Reading a minibinder interface on a lipoprotein from Atopostipes

How can a small helical protein grip a surface that mixes carboxylates and hydroxyl groups with aromatic and aliphatic side chains? Covering nonpolar atoms releases water favourably, but burying a polar group is costly unless it finds a partner. This site on the major membrane immunogen of Atopostipes, a membrane-anchored lipoprotein, poses that problem to a 67-residue minibinder.

Target sequence: MKKFLSVLFLSSALVLTGCGNEEAPEETPEDTAEDVQDDTTVETTEGLQDGSYRVEDLNFGETGWKEALEVTVADGEITEATWESKDEDGNDKIDDEDYQETMTNVDGLGPQDFIPDLEGQLVEKQDPADVEVVSGATHTSEKFQDYAQQLVDAAEEGNTETIEVDNAE

Starting binder: QSKIEQIFRFIIDPSIFQNLTKKDIEEYYEILLENIKKGIVPEEAKKYSPKELEKKLNKFYSAIILN

This is the structural model for those sequences.
Amino acid sequence: MKKFLSVLFLSSALVLTGCGNEEAPEETPEDTAEDVQDDTTVETTEGLQDGSYRVEDLNFGETGWKEALEVTVADGEITEATWESKDEDGNDKIDDEDYQETMTNVDGLGPQDFIPDLEGQLVEKQDPADVEVVSGATHTSEKFQDYAQQLVDAAEEGNTETIEVDNAE
Amino acid sequence: QSKIEQIFRFIIDPSIFQNLTKKDIEEYYEILLENIKKGIVPEEAKKYSPKELEKKLNKFYSAIILN
Repeated sequence: MKKFLSVLFLSSALVLTGCGNEEAPEETPEDTAEDVQDDTTVETTEGLQDGSYRVEDLNFGETGWKEALEVTVADGEITEATWESKDEDGNDKIDDEDYQETMTNVDGLGPQDFIPDLEGQLVEKQDPADVEVVSGATHTSEKFQDYAQQLVDAAEEGNTETIEVDNAE
Repeated sequence: QSKIEQIFRFIIDPSIFQNLTKKDIEEYYEILLENIKKGIVPEEAKKYSPKELEKKLNKFYSAIILN
């Protein structure tokens, strides 16, 4: 509420931003816009609010994994993305060396390769739709894109409530 | 050695990969699951319980088919 009042002063209330305010607002601000509105404070998506956002499976999938994505937004940008895949014993797929070796023998990569790739792509590209499917990990890549989009939508609203997904089939 | 036997050896020890394909795993998954439940497994698999073998098979299926 108090923060709302501060922000109100500028955000919702006035619109502010115009050059004036006066009309014409301050450049103050915005000057920044000079950044071509695009250089420093430019958001690659529509105004992500800072915070941590999480989506997770409610139940284990058909092969015994529960997956989750957490993103951190700072300065209107995604700065971290963490994908988890946990089995019923709480072990993470990325730490399962037999899984890594098995998948590598067949597909040439495993979770120790494609998980950091997907996470890094989201941080670099910002837009979940721009995250490319990792060959050999299509199912996980598509689920990652879907979960990332849900978190971007939540971040646009500042809604930090954990999202639970019923993906059992 | 048969495909069933090859897959059992691979799920127990991934380091001895023998050119199994995704199609092989899809074709034999249900048979392997049924054999585990009936105790029809190779000697090197007998040190594991049926539940342990089902878990290994399902993680193997996940790693090969469902990524």

Every structure here, and every gain, loss or tie, is computed rather than measured. Each trial mutates the parent, meaning the best binder so far.

1. Q: Binder loop residue Phe17 rests against target Asn105 and Val106. How is F17L predicted to affect complex formation?

A: It is predicted to be disfavoured, so the parent stays. No reliable binding pose emerges, leaving no contacts to explain the loss. Leucine's smaller surface may matter in this particular parent.

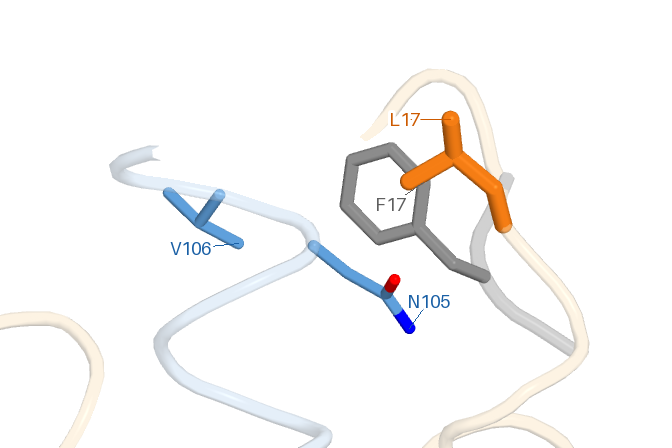
F17L beside target Asn105 and Val106, with the old side chain gray, the new one orange and target residues blue. The close-ups each come from a single predicted structure, whose polar contacts are dashed; the description keeps to bonds found in a majority of the models.

2. Q: Phe60, in the binder's third helix, lies against target Thr102. Would the F60S variant bind more weakly than the parent, or more strongly?

A: More strongly, the prediction says, and F60S is carried forward. Ser60 makes no consistent target contact. Binder Lys55 gains a salt bridge to target Glu88 and binder Asn58 meets target Thr63, while binder Pro14 and Ser15 lose backbone hydrogen bonds. These scattered changes do not clearly explain the gain.

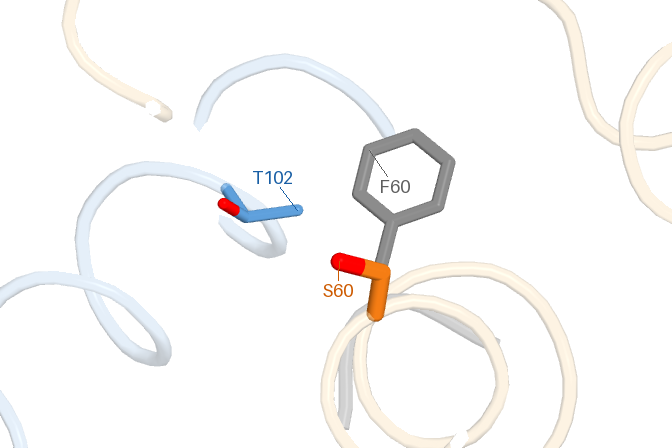
F60S beside target Thr102.

3. Q: Binder loop residue Ser15 grazes target Glu101. The binder's terminal Asn67 hydrogen-bonds to target Tyr99, touches Met103 and forms backbone hydrogen bonds with Thr138, His139 and Thr140. Does S15Y with N67M weaken the interaction?

A: Yes, it is predicted to weaken greatly, and both are dropped. No dependable pose is found. Losing the amide at 67 could be responsible, but so could the bulky tyrosine.

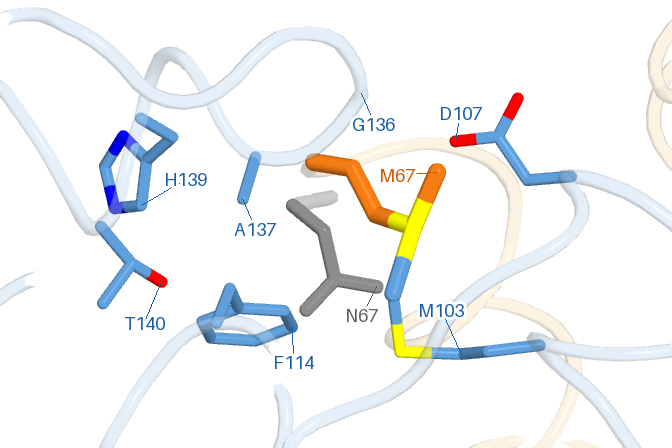
N67M amid target Met103, Phe114, His139 and Thr140.

4. Q: Ser62, in binder helix 3, touches target Thr63 and hydrogen-bonds to target Trp65 and Tyr99. Is S62D an improvement over the parent?

A: Yes, a predicted improvement, and it becomes the parent. Asp62 hydrogen-bonds to target Thr63 and Tyr99, lies against Trp65 and adds a salt bridge to Lys93. A short carboxylate probably suits this spot because hydroxyl donors and a positive charge surround it.

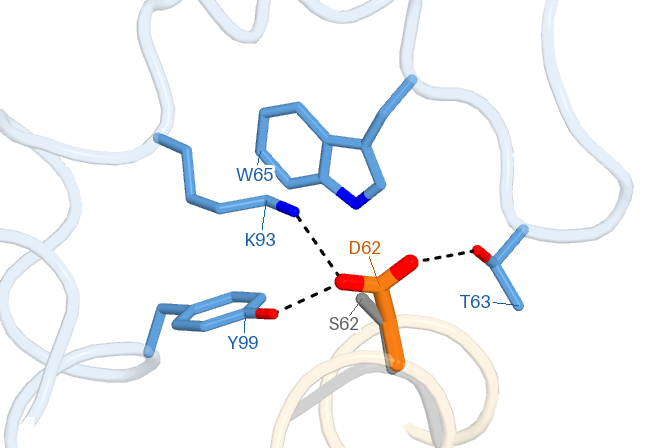
S62D among target Thr63, Trp65, Lys93 and Tyr99.

5. Q: Binder loop residue Pro14 touches target Thr102 and hydrogen-bonds through its backbone to Asn105. Binder Asp62 engages target Thr63, Trp65, Lys93 and Tyr99. What is the net effect of P14H with D62F?

A: A large predicted loss in binding, so neither is kept. The complex has no trustworthy pose. Phenylalanine cannot replace the carboxylate's polar bonds, and removing proline may loosen the loop, but their effects cannot be separated here.

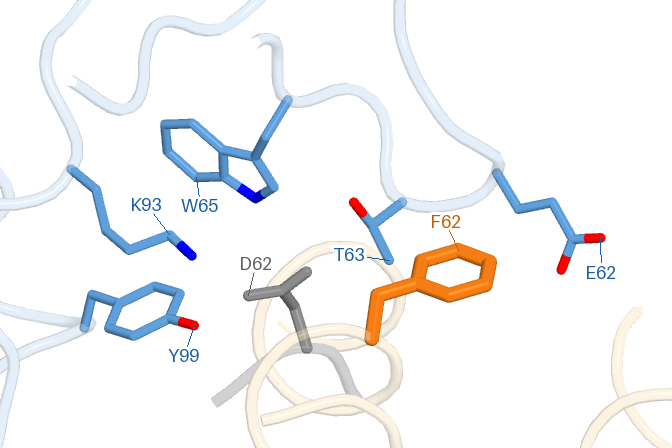
D62F near target Thr63, Trp65, Lys93 and Tyr99.

6. Q: Binder Asp62 pairs with target Lys93 and hydrogen-bonds to target Thr63 and Tyr99. Does D62M alone weaken binding?

A: Yes, sharply in the prediction, and Asp62 stays. Met62 still touches target Thr63 and Tyr99, but the salt bridge and hydrogen bonds vanish, as does binder Ala63's backbone bond to Tyr99. Nonpolar contact seems a poor substitute for polar pairing here.

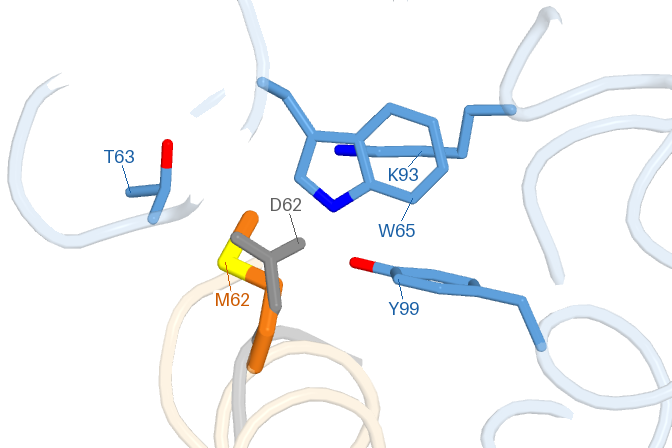
D62M with target Thr63, Trp65, Lys93 and Tyr99.

7. Q: In binder helix 3, Lys59 touches target Tyr99 and forms a salt bridge with Asp96, while Ala63 nestles against target Tyr99, Thr102 and Met103. How does K59R with A63V affect complex formation?

A: It is predicted to be strongly disfavoured, and both are discarded. Arg59 pairs with target Asp98 instead. Val63 reaches target Val106 but lacks alanine's backbone bond to Tyr99. The binder shifts, and its Lys22 loses target Val106 and Asp107. Either larger side chain might be displacing the helix.

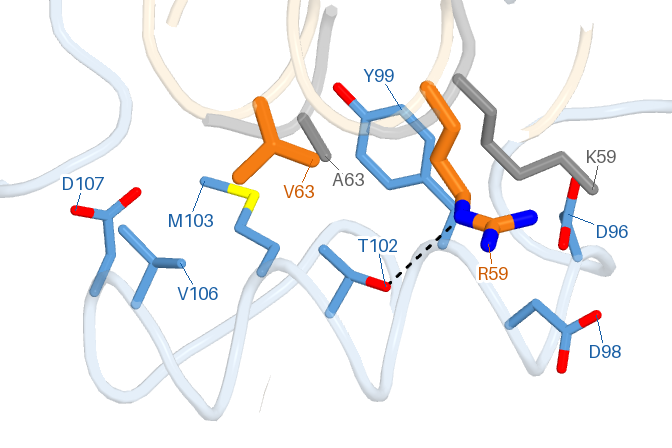
K59R and A63V near target Asp96, Asp98, Tyr99, Thr102 and Met103.

8. Q: Binder loop residue Thr21 has no regular target contact, and binder Ser60 only brushes target Thr102. Would T21S with S60F bind more weakly or more strongly?

A: Probably neither; the predictions are roughly equal and the parent stands. Ser21 makes no lasting contact, while Phe60 regains target Thr102. The ring's return brings no evident penalty in this combination, so trial 2 probably does not reflect a simple dislike of bulk.

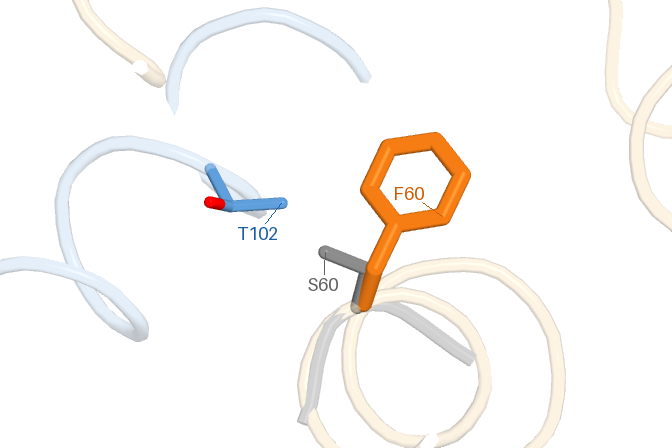
S60F next to target Thr102.

9. Q: Binder Ser15 skims target Glu101, and binder Ala63 sits against target Tyr99, Thr102 and Met103. Does S15K with A63R weaken the interaction?

A: Yes, a severe weakening is predicted, and neither is retained. No convincing pose forms. Arginine plausibly overfills the space alanine occupies, although Lys15 may contribute.

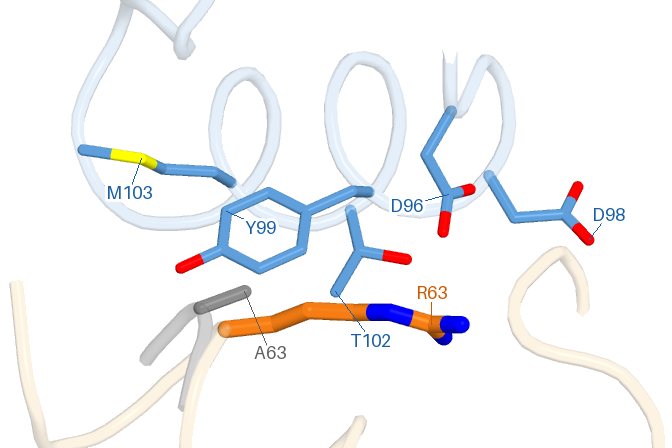
A63R beside target Tyr99, Thr102 and Met103.

10. Q: Leu66, near the end of binder helix 3, touches target Thr63. Is L66K an improvement?

A: No, it is predicted to be on par, so Leu66 remains. Lys66 forms a salt bridge with target Glu62, and binder Tyr61 now touches target Thr63. The new ion pair may only just repay the cost of shedding water.

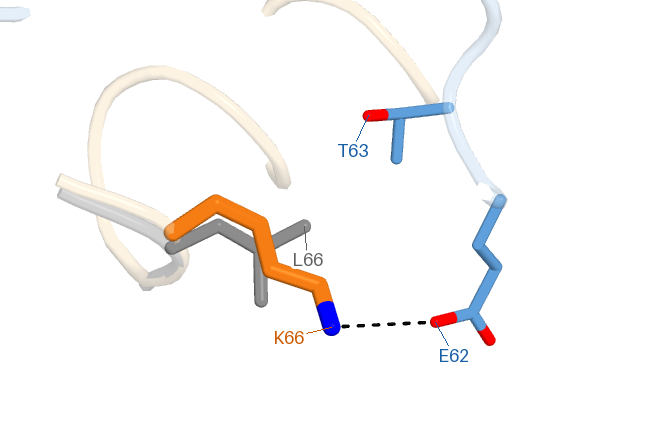
L66K with target Glu62 and Thr63.

11. Q: Binder Phe17 now leans on target Val106. What is the net effect of F17I on binding?

A: No net effect is predicted, and the parent is unchanged. Ile17 has no persistent target contact, suggesting that the ring contributes little in this parent.

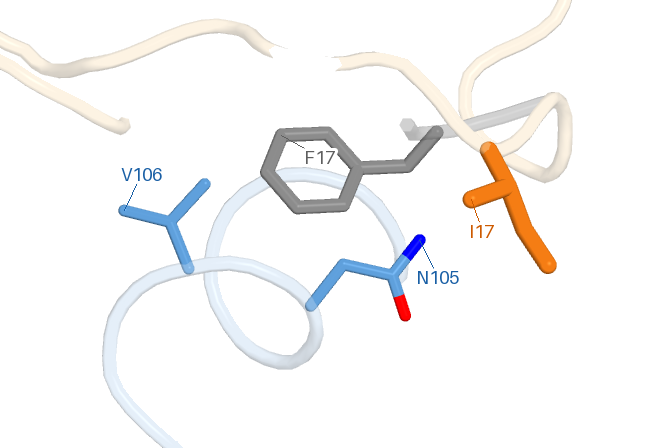
F17I near target Asn105 and Val106.

12. Q: In binder helix 3, Ser60 lightly meets target Thr102, and Ile64 contacts target Thr102 and Val106. Does S60M with I64V weaken binding?

A: No, it is predicted to strengthen it, and both are carried forward. Met60 settles against target Thr102, while Val64 keeps only target Val106. Flexible methionine may fill room that the shorter valine frees, but neither mutation is tested alone.

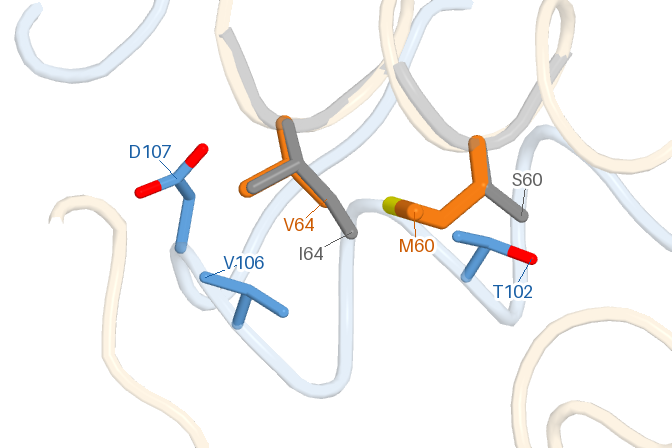
S60M and I64V beside target Thr102 and Val106.

13. Q: In this parent, binder Phe17 touches target Asn105 and Val106. How does F17L affect complex formation?

A: It is predicted to leave it essentially unaffected, and Phe17 stays. Leu17 retains target Val106. The contrast with trial 1 suggests that the revised third helix makes the binder less reliant on this loop.

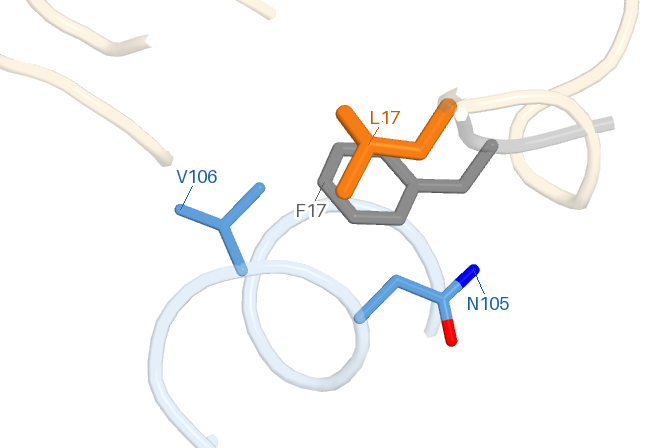
F17L alongside target Asn105 and Val106.

14. Q: Binder loop residue Ile40 makes no sustained target contact. Would I40K bind more weakly or more strongly?

A: Probably neither; predicted binding is roughly equal, and the mutation is not adopted. Lys40 also stays clear of the target, so its charge presumably finds no partner there.

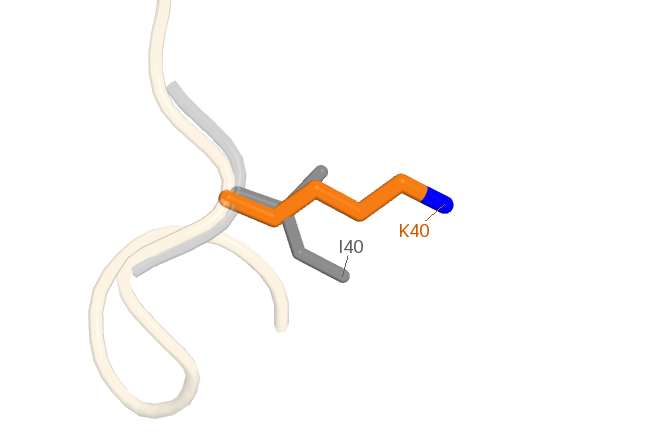
I40K, with no target residue near enough to draw.

15. Q: Binder Asp62 still contacts target Thr63, Trp65, Lys93 and Tyr99. Does D62A weaken the interaction?

A: Yes, greatly, by the prediction, so Asp62 is retained. Ala62 touches only target Thr63, and binder Asn58, Lys59 and Asn67 each lose contact with a partner. Since small alanine and long methionine both fare badly, missing polar bonds are a likelier cause than size.

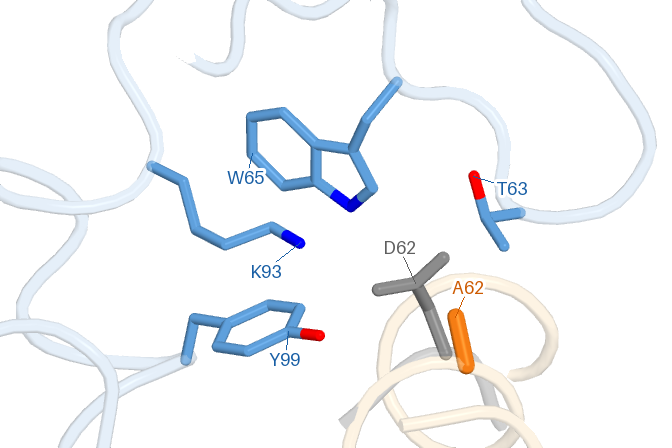
D62A among target Thr63, Trp65, Lys93 and Tyr99.

16. Q: Neither Gln18, in a binder loop, nor Lys38, in binder helix 2, regularly touches the target. Is Q18K with K38L an improvement?

A: No, the variant is predicted to be on par, and the parent stands. Neither replacement engages the target, which probably explains the tie.

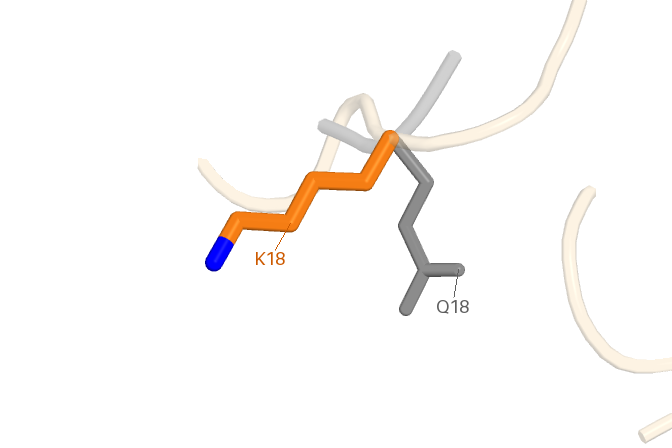
Q18K, with no target residue within drawing range.

17. Q: Binder Asn67 hydrogen-bonds to target Tyr99 and Thr140, touches Met103 and Phe114, and pairs its backbone with that of Thr138 through Thr140. What is the net effect of N67Q?

A: None is predicted, so Asn67 stays. Gln67 preserves all those interactions, though binder Ala63 loses touch with target Thr102. The site appears to accept either length of amide.

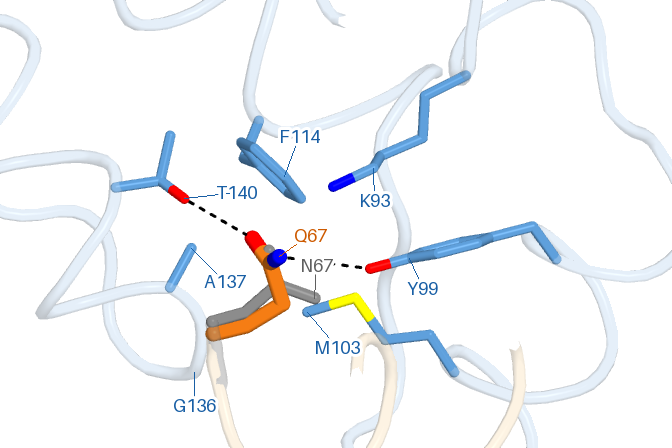
N67Q amid target Tyr99, Met103, Phe114 and Thr140.

The best design overall comes from trial 12 and differs from the start by F60M, S62D and I64V. It is predicted to bind far better, with a confidently modelled interface.

Final binder: QSKIEQIFRFIIDPSIFQNLTKKDIEEYYEILLENIKKGIVPEEAKKYSPKELEKKLNKMYDAVILN

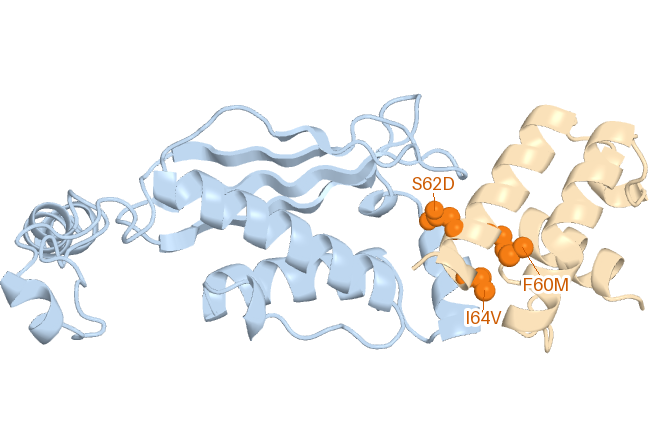
The final complex, with the target pale blue, the binder pale orange and side chains that differ from the start as orange spheres.

The predictions favour an interface carried by the binder's third helix and terminus. The clearest preference is aspartate at binder position 62, facing target Thr63, Trp65, Lys93 and Tyr99; nonpolar replacements fare much worse. Binder Met60 with Val64 is the favoured pairing over target Thr102 and Val106, and either amide at binder position 67 serves target Tyr99 and Thr140.

Less certainly, since the evidence comes from paired mutations, the predictions favour keeping binder Ala63 small, Lys59 opposite target Asp96, and Pro14 and Ser15 in the loop. Binder position 17 accepts smaller hydrophobic residues in the later parents, and position 66 takes leucine or lysine. Changes away from the interface bring no predicted benefit. The main things to avoid are stripping the polar bonds from binder position 62 and, probably, crowding position 63.